# Nanobody design against a Rotaria Lsm14-like protein

The target was the Lsm14-like N-terminal domain-containing protein from Rotaria.

Target sequence: MSFENFVNWTVSIDCGSTIGNYQGQIKSVDGINQRLTLKNAFHNGILIDQDGSNNVTIKAKDIIDLNLLSQPGSLFQLPKTIHKKIIS

Starting nanobody, numbered sequentially: QVQLVESGGGLVQSGDSLRLSCTASGRTLNILAMGWYRQAPGKRRELVADIFNNGDIRYADSVKGRFTISRDNTKDTVYLQMNSLKPEDTAVYYCNAYIIRTLLEYWGKGTQVTVSS

Co-folded model of the target and the binder:
């Protein structure tokens, strides 16, 4: 069970300037096929809606960096643009 | 080809200290987390300590206050400082790492720690 310990962690994933950034909770990690699926996912700050799903599957080769934002059950929530401007 | 190499195990007496180290080598760019697990004969492998790339740290309750995990800020090396060792800490200690580039978990071969009374 490779990355299964990170299921439900909130993460930020940098995929470079062309693809951009994803944020959400890890739903599953498929190390065999080198894919990671997020739920409740945002792409460049916009909630993903793919056939009614807020999920996205990201290829490992497209990931430049992955940052852990909060553990499951943490009070940390998905990013809010207004908070970034106020808090920074 | 990622390899994890542990060192620092050995035979010590109760109350002694040991420092374990683990270095990840190969294609290790962007490590998400590294940690230490241990397995005593006849028991399940259990978490000892983890350190995550956001700086969060976890300890097993049985080692809290006695063990300290740390990471070399410049390299892919994790350390476990084990103080006030007890016979109950006797186990094979395994390093693990989660590598972003491969989305896989890797394990070292383990290092024996034996604490005599």
């Amino acid at each position: 069970m490779s990355f299964e310990n990170f299921v439900n962690w909130t993460v930020s994933i940098d995929c470079g300037s062309t693809i951009g950034n994803y944020q959400g909770q890890i739903k599953s990690v498929d190390g065999i096929n080198q894919r990671l699926t997020l739920k409740n996912a945002f792409h460049n700050g916009i909630l993903i809606d793919q056939d009614g799903s807020n999920n996205v599957t990201i290829k490992a080769k497209d990931i430049i960096d992955l940052n852990l934002l909060s553990q499951p059950g943490s009070l940390f929530q998905l990013p809010k643009t207004i908070h970034k401007k106020i808090i920074s | 080809q990622v390899q994890l190499v542990e060192s620092g195990g050995g035979l010590v007496q109760s109350g002694d200290s040991l420092r374990l180290s683990c270095t990840a080598s190969g294609r290790t760019l962007n490590i998400l987390a590294m940690g230490w697990y241990r397995q005593a004969p006849g028991k399940r492998r259990e978490l000892v300590a983890d350190i995550f790339n956001n700086g969060d740290i976890r300890y097993a309750d049985s080692v809290k206050g006695r063990f300290t995990i740390s990471r070399d800020n410049t390299k892919d090396t994790v350390y476990l400082q084990m103080n006030s060792l007890k016979p109950e800490d006797t186990a094979v200690y395994y390093c693990n790492a989660y590598i972003i580039r491969t989305l896989l978990e890797y394990w070292g071969k383990g290092t024996q720690v034996t604490v005599s009374s």

All structures and effects on binding were computed, not measured.

## 1. Asn54Phe and Thr102Asn

In the starting nanobody, the first parent, Asn54 of CDR2 lay against target Leu68 and hydrogen-bonded to its backbone, while Thr102 of CDR3 grazed target Gly31 and Gln34. With both replaced, the modelled interface deteriorated. Neither new residue could be placed reliably. Phenylalanine cannot make asparagine's side-chain hydrogen bonds, but either replacement could have been responsible.

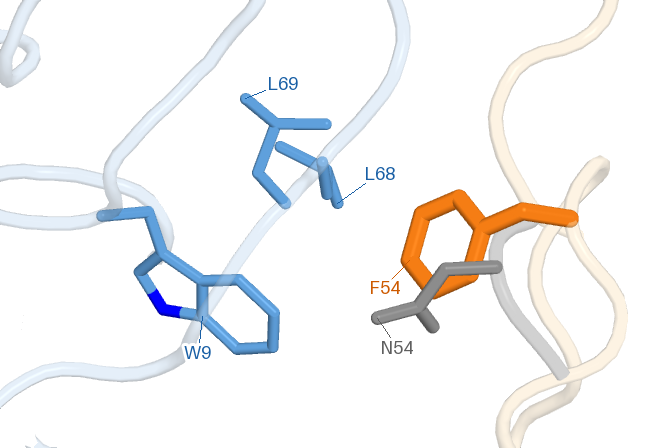
Asn54Phe near target Trp9, Leu68 and Leu69, with the old side chain gray, the new one orange and target residues blue. In every panel, a dashed line is a polar contact in that particular model; the text counts only contacts that most of the models share.

## 2. Leu32Gln and Glu105Met

Leu32 of CDR1 rested on target Phe3, Phe6 and Leu68, and Glu105 of CDR3 on target Ser2. The modelled interface deteriorated sharply, leaving no trustworthy geometry. A polar amide would probably suit that hydrophobic patch poorly, though Gln32 was not tested alone.

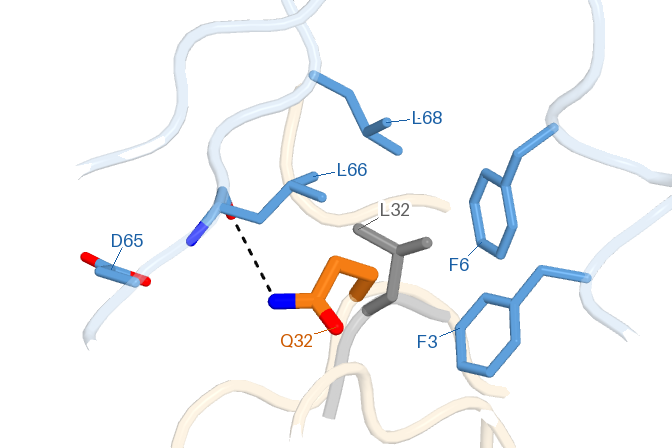
Leu32Gln with target Phe3, Phe6, Asp65, Leu66 and Leu68.

## 3. Ile100Leu

Ile100 of CDR3 contacted target Leu66. Exchanging it for its isomer made the modelled interface deteriorate. Leu100 reached target Ile63 and Asp65 as well, but binder Asn53 lost its hydrogen bond to target Leu68, and binder Leu103 left target Phe3. Moving the side chain's branch point may have unsettled the neighbouring loops.

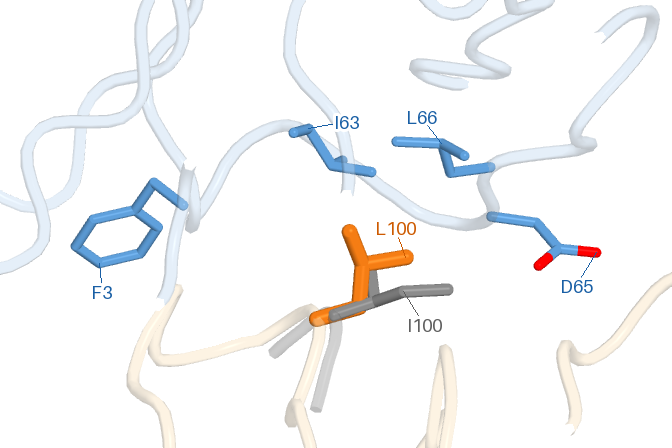
Ile100Leu with target Phe3, Ile63, Asp65 and Leu66.

## 4. Phe52Met

The ring of Phe52, in CDR2, met target Phe6, Trp9 and Leu68. With methionine the modelled interface was essentially unchanged, and the parent was kept. Met52 gave up only Trp9, while binder Asn30 gained a hydrogen bond to the backbone of target Ile64. A flexible hydrophobic side chain seemed adequate here.

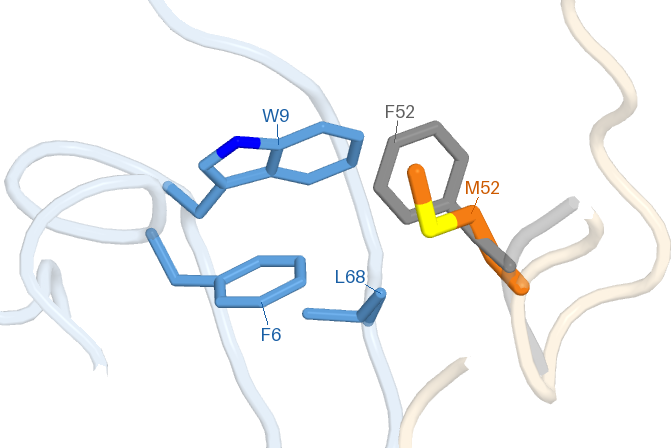
Phe52Met beside target Phe6, Trp9 and Leu68.

## 5. Asn53Asp and Thr102Val

Asn53 of CDR2 hydrogen-bonded to the target backbone at Leu66 and Leu68; binder Thr102 only brushed target Gly31 and Gln34. The modelled interface deteriorated, and the new contacts were too uncertain to read. Aspartate lacks the amide's donor group and would bring negative charge near target Asp65, a plausible cost that could not be separated from the valine's.

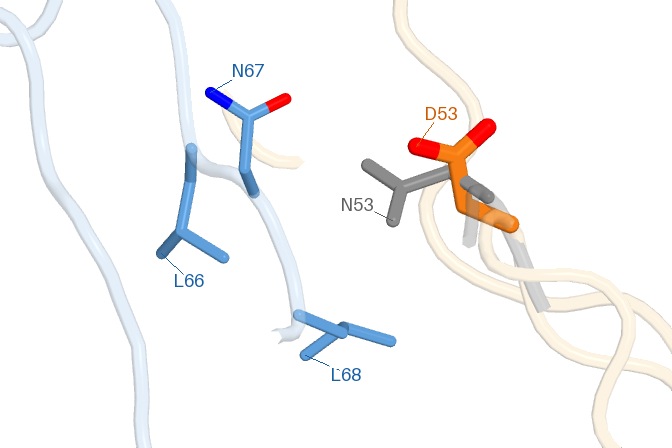
Asn53Asp with target Leu66, Asn67 and Leu68.

## 6. Asn53His and Tyr98Leu

Binder Asn53 held the backbone of target Leu66 and Leu68. Tyr98 of CDR3 covered target Ser2, Phe3 and Phe6 and hydrogen-bonded to Asn5. Together these replacements improved the modelled interface, and the design became the parent.

His53 kept only the Leu66 bond. Leu98 lost the Asn5 bond but added target Met1, which also met binder Ala33 and formed a backbone hydrogen bond with framework Tyr37. Binder Asn30 bonded to target Ile64, while binder Asn54 and Leu103 lost packing against target Leu68 and Val29, respectively. The smaller leucine may have made room for the target's N-terminus, although neither replacement was isolated.

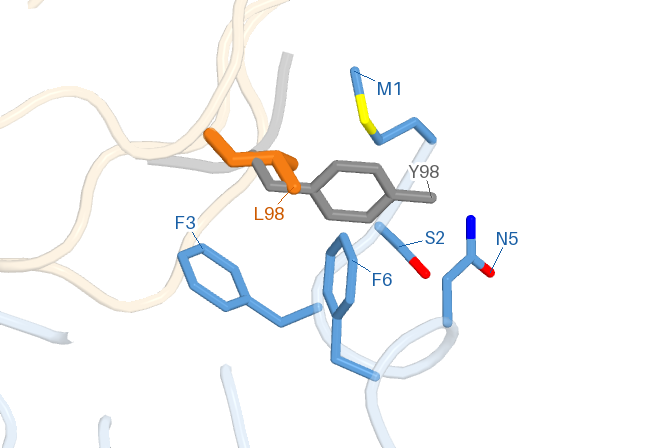
Tyr98Leu with target Met1, Ser2, Phe3, Asn5 and Phe6.

## 7. Leu32Phe and Asp56Met

Binder Leu32 now sat among target Phe3, Phe6, Leu66 and Leu68, whereas Asp56 of CDR2 had no stable partner. The modelled interface improved, and both replacements were carried forward. Phe32 had the same neighbours, and Met56 skimmed target Leu68. Target Met1 traded binder Ala33 for Glu105, and binder Leu98 left target Phe6. The ring may have filled the aromatic patch more fully, but removing the charge at 56 could also have helped.

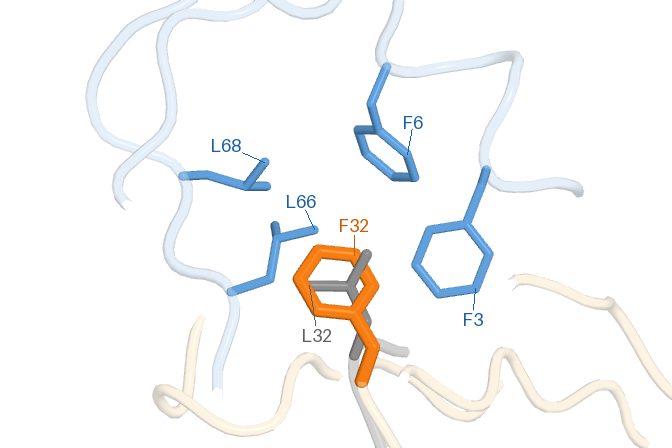
Leu32Phe among target Phe3, Phe6, Leu66 and Leu68.

## 8. Thr102Met

Binder Thr102 made glancing contact with target Gln34 and Ala60. With methionine in its place, the modelled interface deteriorated. Met102 added only a light touch on target Gly31, while binder Glu105 lost its packing on target Met1 and its bond to the Ser2 backbone. The longer side chain apparently found no pocket to compensate.

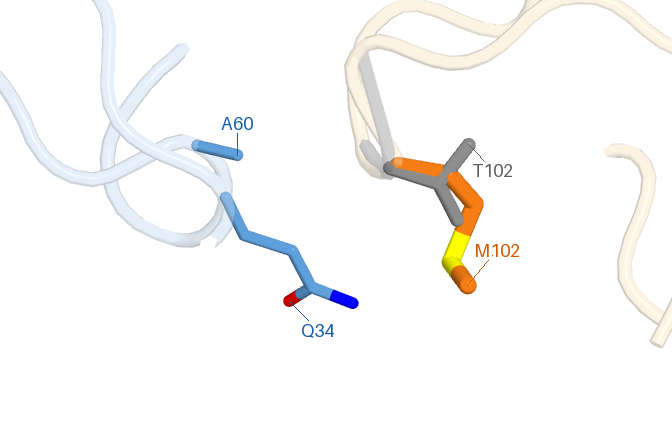
Thr102Met near target Gln34 and Ala60.

## 9. Asp50Glu and Leu104Phe

Asp50 of CDR2 lay against target Met1, and Leu104 of CDR3 against target Gly31. Enlarging both caused a severe deterioration of the modelled interface. Glu50 stayed on Met1, but Phe104 left Gly31 and scarcely reached target Phe3. Either site may have been too tight for the extra bulk; the contacts alone did not explain so large an effect.

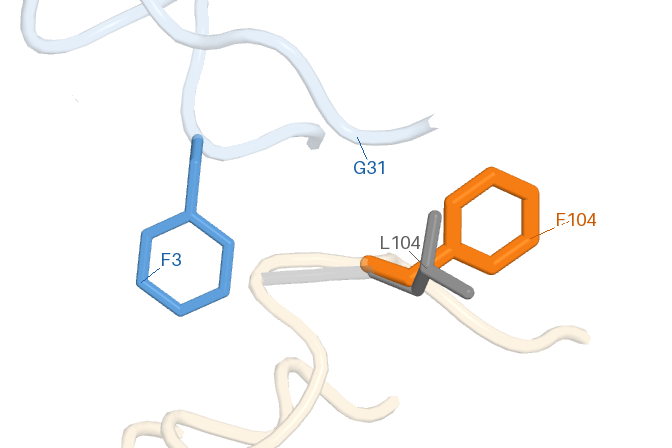
Leu104Phe with target Phe3 and Gly31.

## 10. Arg58Pro

Arg58 of CDR2 was just within reach of target Met1 and Phe6. The modelled interface held steady, and the replacement was not adopted. Pro58 had no lasting target contact, suggesting that the arginine had contributed little.

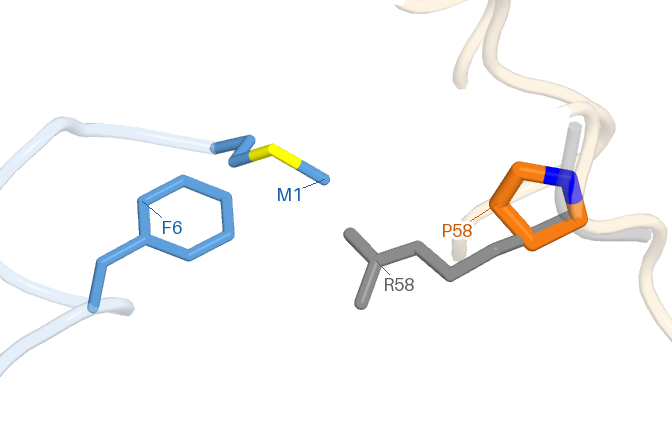
Arg58Pro near target Met1 and Phe6.

## 11. Glu105Ala

Binder Glu105 touched target Met1 and Ser2 and hydrogen-bonded to the Ser2 backbone. Trimming it to alanine improved the modelled interface and gave a new parent. Ala105 retained only the packing against Ser2, so no added contact explained the gain. Perhaps partly burying a carboxylate had cost more than its hydrogen bond returned.

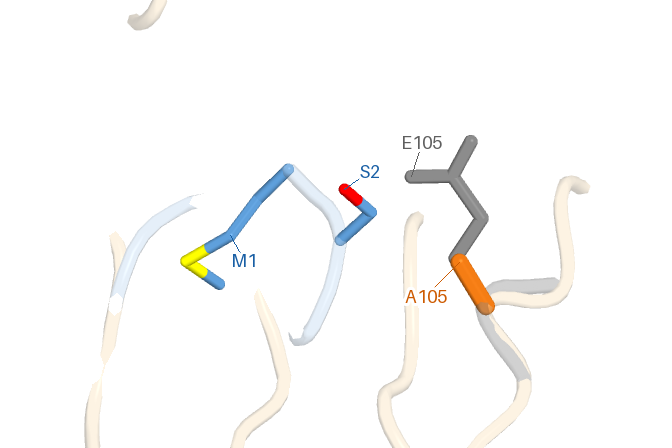
Glu105Ala beside target Met1 and Ser2.

## 12. Phe52Met and Leu103Val

Binder Phe52 contacted target Phe6 and Leu68, while Leu103 of CDR3 nestled among target Phe3, Arg35, Leu36, Ala60 and Ile63. In this design the modelled interface deteriorated. Met52 traded Leu68 for target Met1; Val103 met target Phe3, Val29, Gln34 and Ala60 but no longer Arg35, Leu36 or Ile63. Since Phe52Met alone had been neutral, albeit in an earlier parent, valine's shorter reach was the likelier cause.

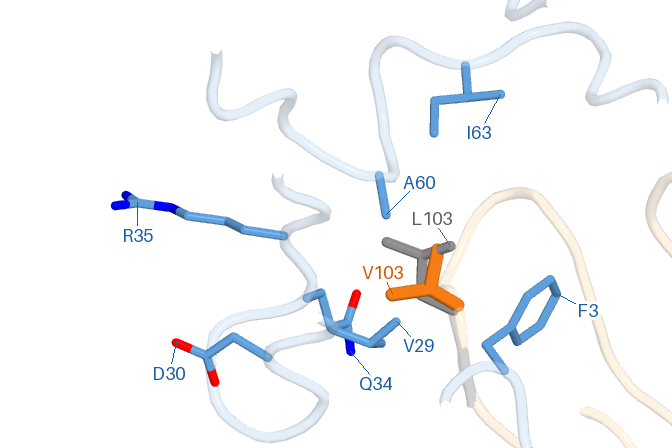
Leu103Val with target Phe3, Val29, Gln34, Arg35, Ala60 and Ile63.

## 13. Asn30Thr

Asn30 of CDR1 hydrogen-bonded to the backbone of target Ile64. Threonine left the modelled interface much as it was, so the parent stood. Thr30 merely brushed Ile64, implying that this bond was dispensable.

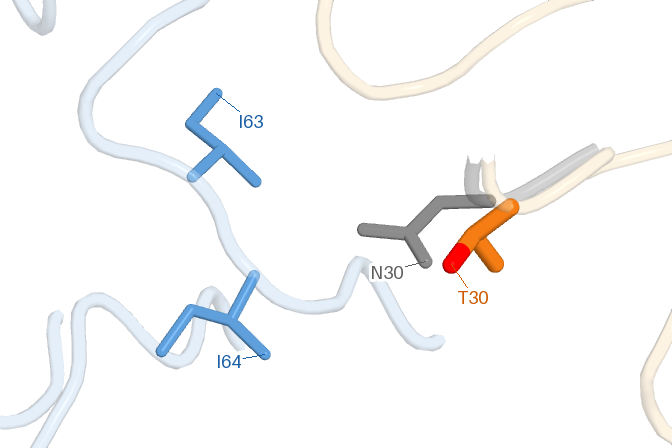
Asn30Thr near target Ile63 and Ile64.

## 14. Leu29Tyr and His53Asn

Leu29 of CDR1 had no persistent target contact, and binder His53 hydrogen-bonded to target Asp65 and the Leu66 backbone. The modelled interface improved, making this design the parent.

Asn53 kept both bonds and added one to target Asn67. Binder Asn54 bonded to the target Leu68 backbone, and binder Leu103 picked up target Gln34. The amide probably matched this strand better, which would mean that design 6 had gained despite its histidine. Tyr29 made no steady contact either, but an indirect effect on its loop remained possible.

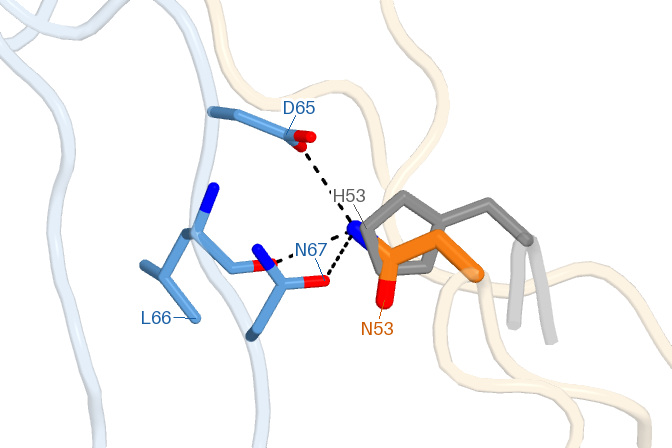
His53Asn alongside target Asp65, Leu66 and Asn67.

## 15. Phe52Tyr and Leu103Phe

Binder Phe52 lay on target Met1, Phe6 and Leu68, and binder Leu103 occupied the pocket of target Phe3, Val29, Gln34, Arg35, Leu36 and Ala60. The pair of replacements made the modelled interface deteriorate greatly. Phe103 added target Ile63, but Tyr52 lost Met1, binder Tyr37 lost its bond to Met1, and binder Ala105 left target Ser2. An overfilled pocket, a poorly accommodated hydroxyl, or both may have dislodged the target's N-terminus.

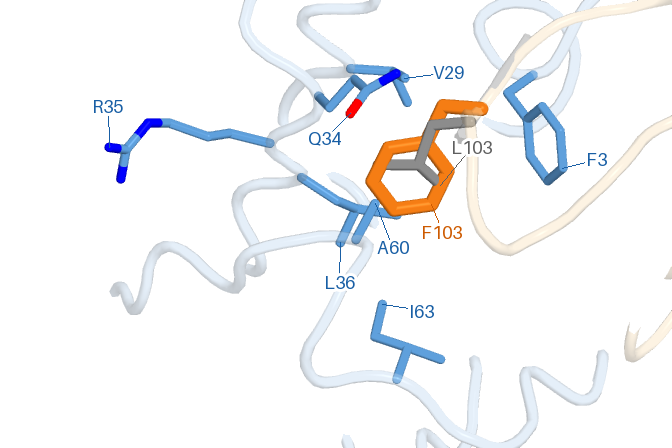
Leu103Phe among target Phe3, Val29, Gln34, Arg35, Leu36, Ala60 and Ile63.

## 16. Leu98Tyr and Arg101Lys

In CDR3, Leu98 contacted target Met1, Ser2, Phe3 and Phe6, and Arg101 leaned on target Lys61. The modelled interface deteriorated. Lys101 only grazed target Ala60, Lys61 and Ile63. Tyr98 regained the bond to target Asn5 but lost Met1 and Ser2, and binder Tyr37 and Asp50 also let go of Met1. New CDR2 packing on target Trp9 and Leu68 seemingly did not compensate. This fitted the idea that tyrosine crowded out the N-terminus, though the lysine may have contributed.

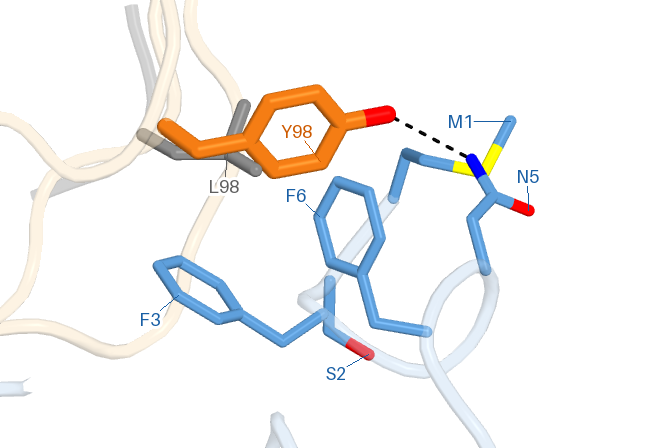
Leu98Tyr with target Met1, Ser2, Phe3, Asn5 and Phe6.

## 17. Arg58Leu and Leu98Ala

Binder Arg58 lightly touched target Met1 and Phe6, while binder Leu98 pressed against both, along with Ser2 and Phe3. After these replacements, the modelled interface deteriorated. Leu58 found no stable partner, and Ala98 kept only Met1 and Phe3. Met1 gained binder Phe32 but lost binder Asn96; binder Asn53 and Ala105 lost target Asn67 and Ser2, respectively. As position 58 had tolerated proline, alanine at 98 was probably too small.

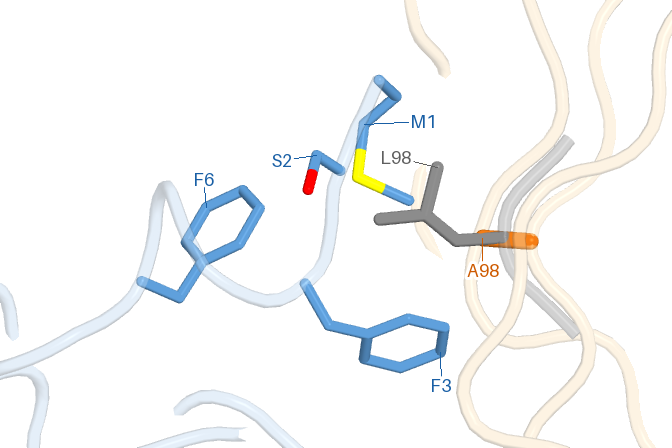
Leu98Ala with target Met1, Ser2, Phe3 and Phe6.

## What this target wants from a binder

Design 14 was the best overall, with a confidently modelled interface much improved over the start. It carried Leu29Tyr, Leu32Phe, Asp56Met, Tyr98Leu and Glu105Ala, with position 53 restored to asparagine.

Final sequence: QVQLVESGGGLVQSGDSLRLSCTASGRTYNIFAMGWYRQAPGKRRELVADIFNNGMIRYADSVKGRFTISRDNTKDTVYLQMNSLKPEDTAVYYCNALIIRTLLAYWGKGTQVTVSS

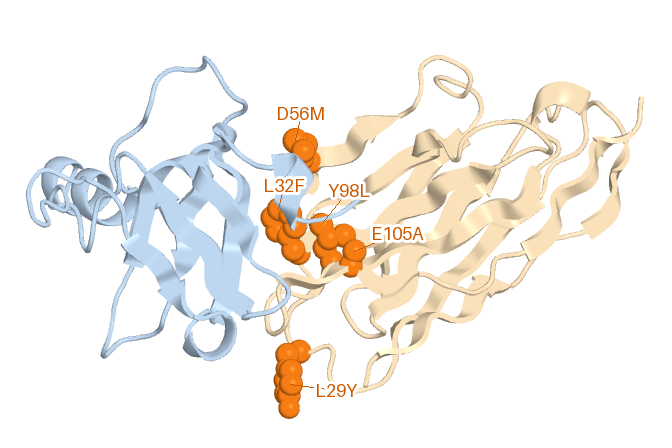
The final complex, with the target pale blue, the binder pale orange and side chains that differ from the start as orange spheres.

The predictions favored hydrophobic side chains of closely matched size: phenylalanine at binder position 32 against target Phe3, Phe6, Leu66 and Leu68, phenylalanine or methionine at 52, isoleucine at 100, and leucine at 103 in the pocket around target Leu36 and Ala60. At the target's N-terminus they favored leucine at 98 and alanine at 105, with target Met1 settled against binder Tyr37 and Asp50. Along the target strand from Asp65 to Leu68, they favored hydrogen bonds from binder asparagines 53 and 54. Binder positions 30 and 58 tolerated the single replacements tried.

The predictions went against leucine at 100, methionine at 102 and glutamate at 105. Less certainly, because these came in pairs, they disfavored a polar residue at 32, aspartate at 53, phenylalanine at 54, larger or smaller residues at 98 and 103, and added bulk at 50, 52 or 104. Extra contacts at one residue were a poor guide when its neighbours lost theirs.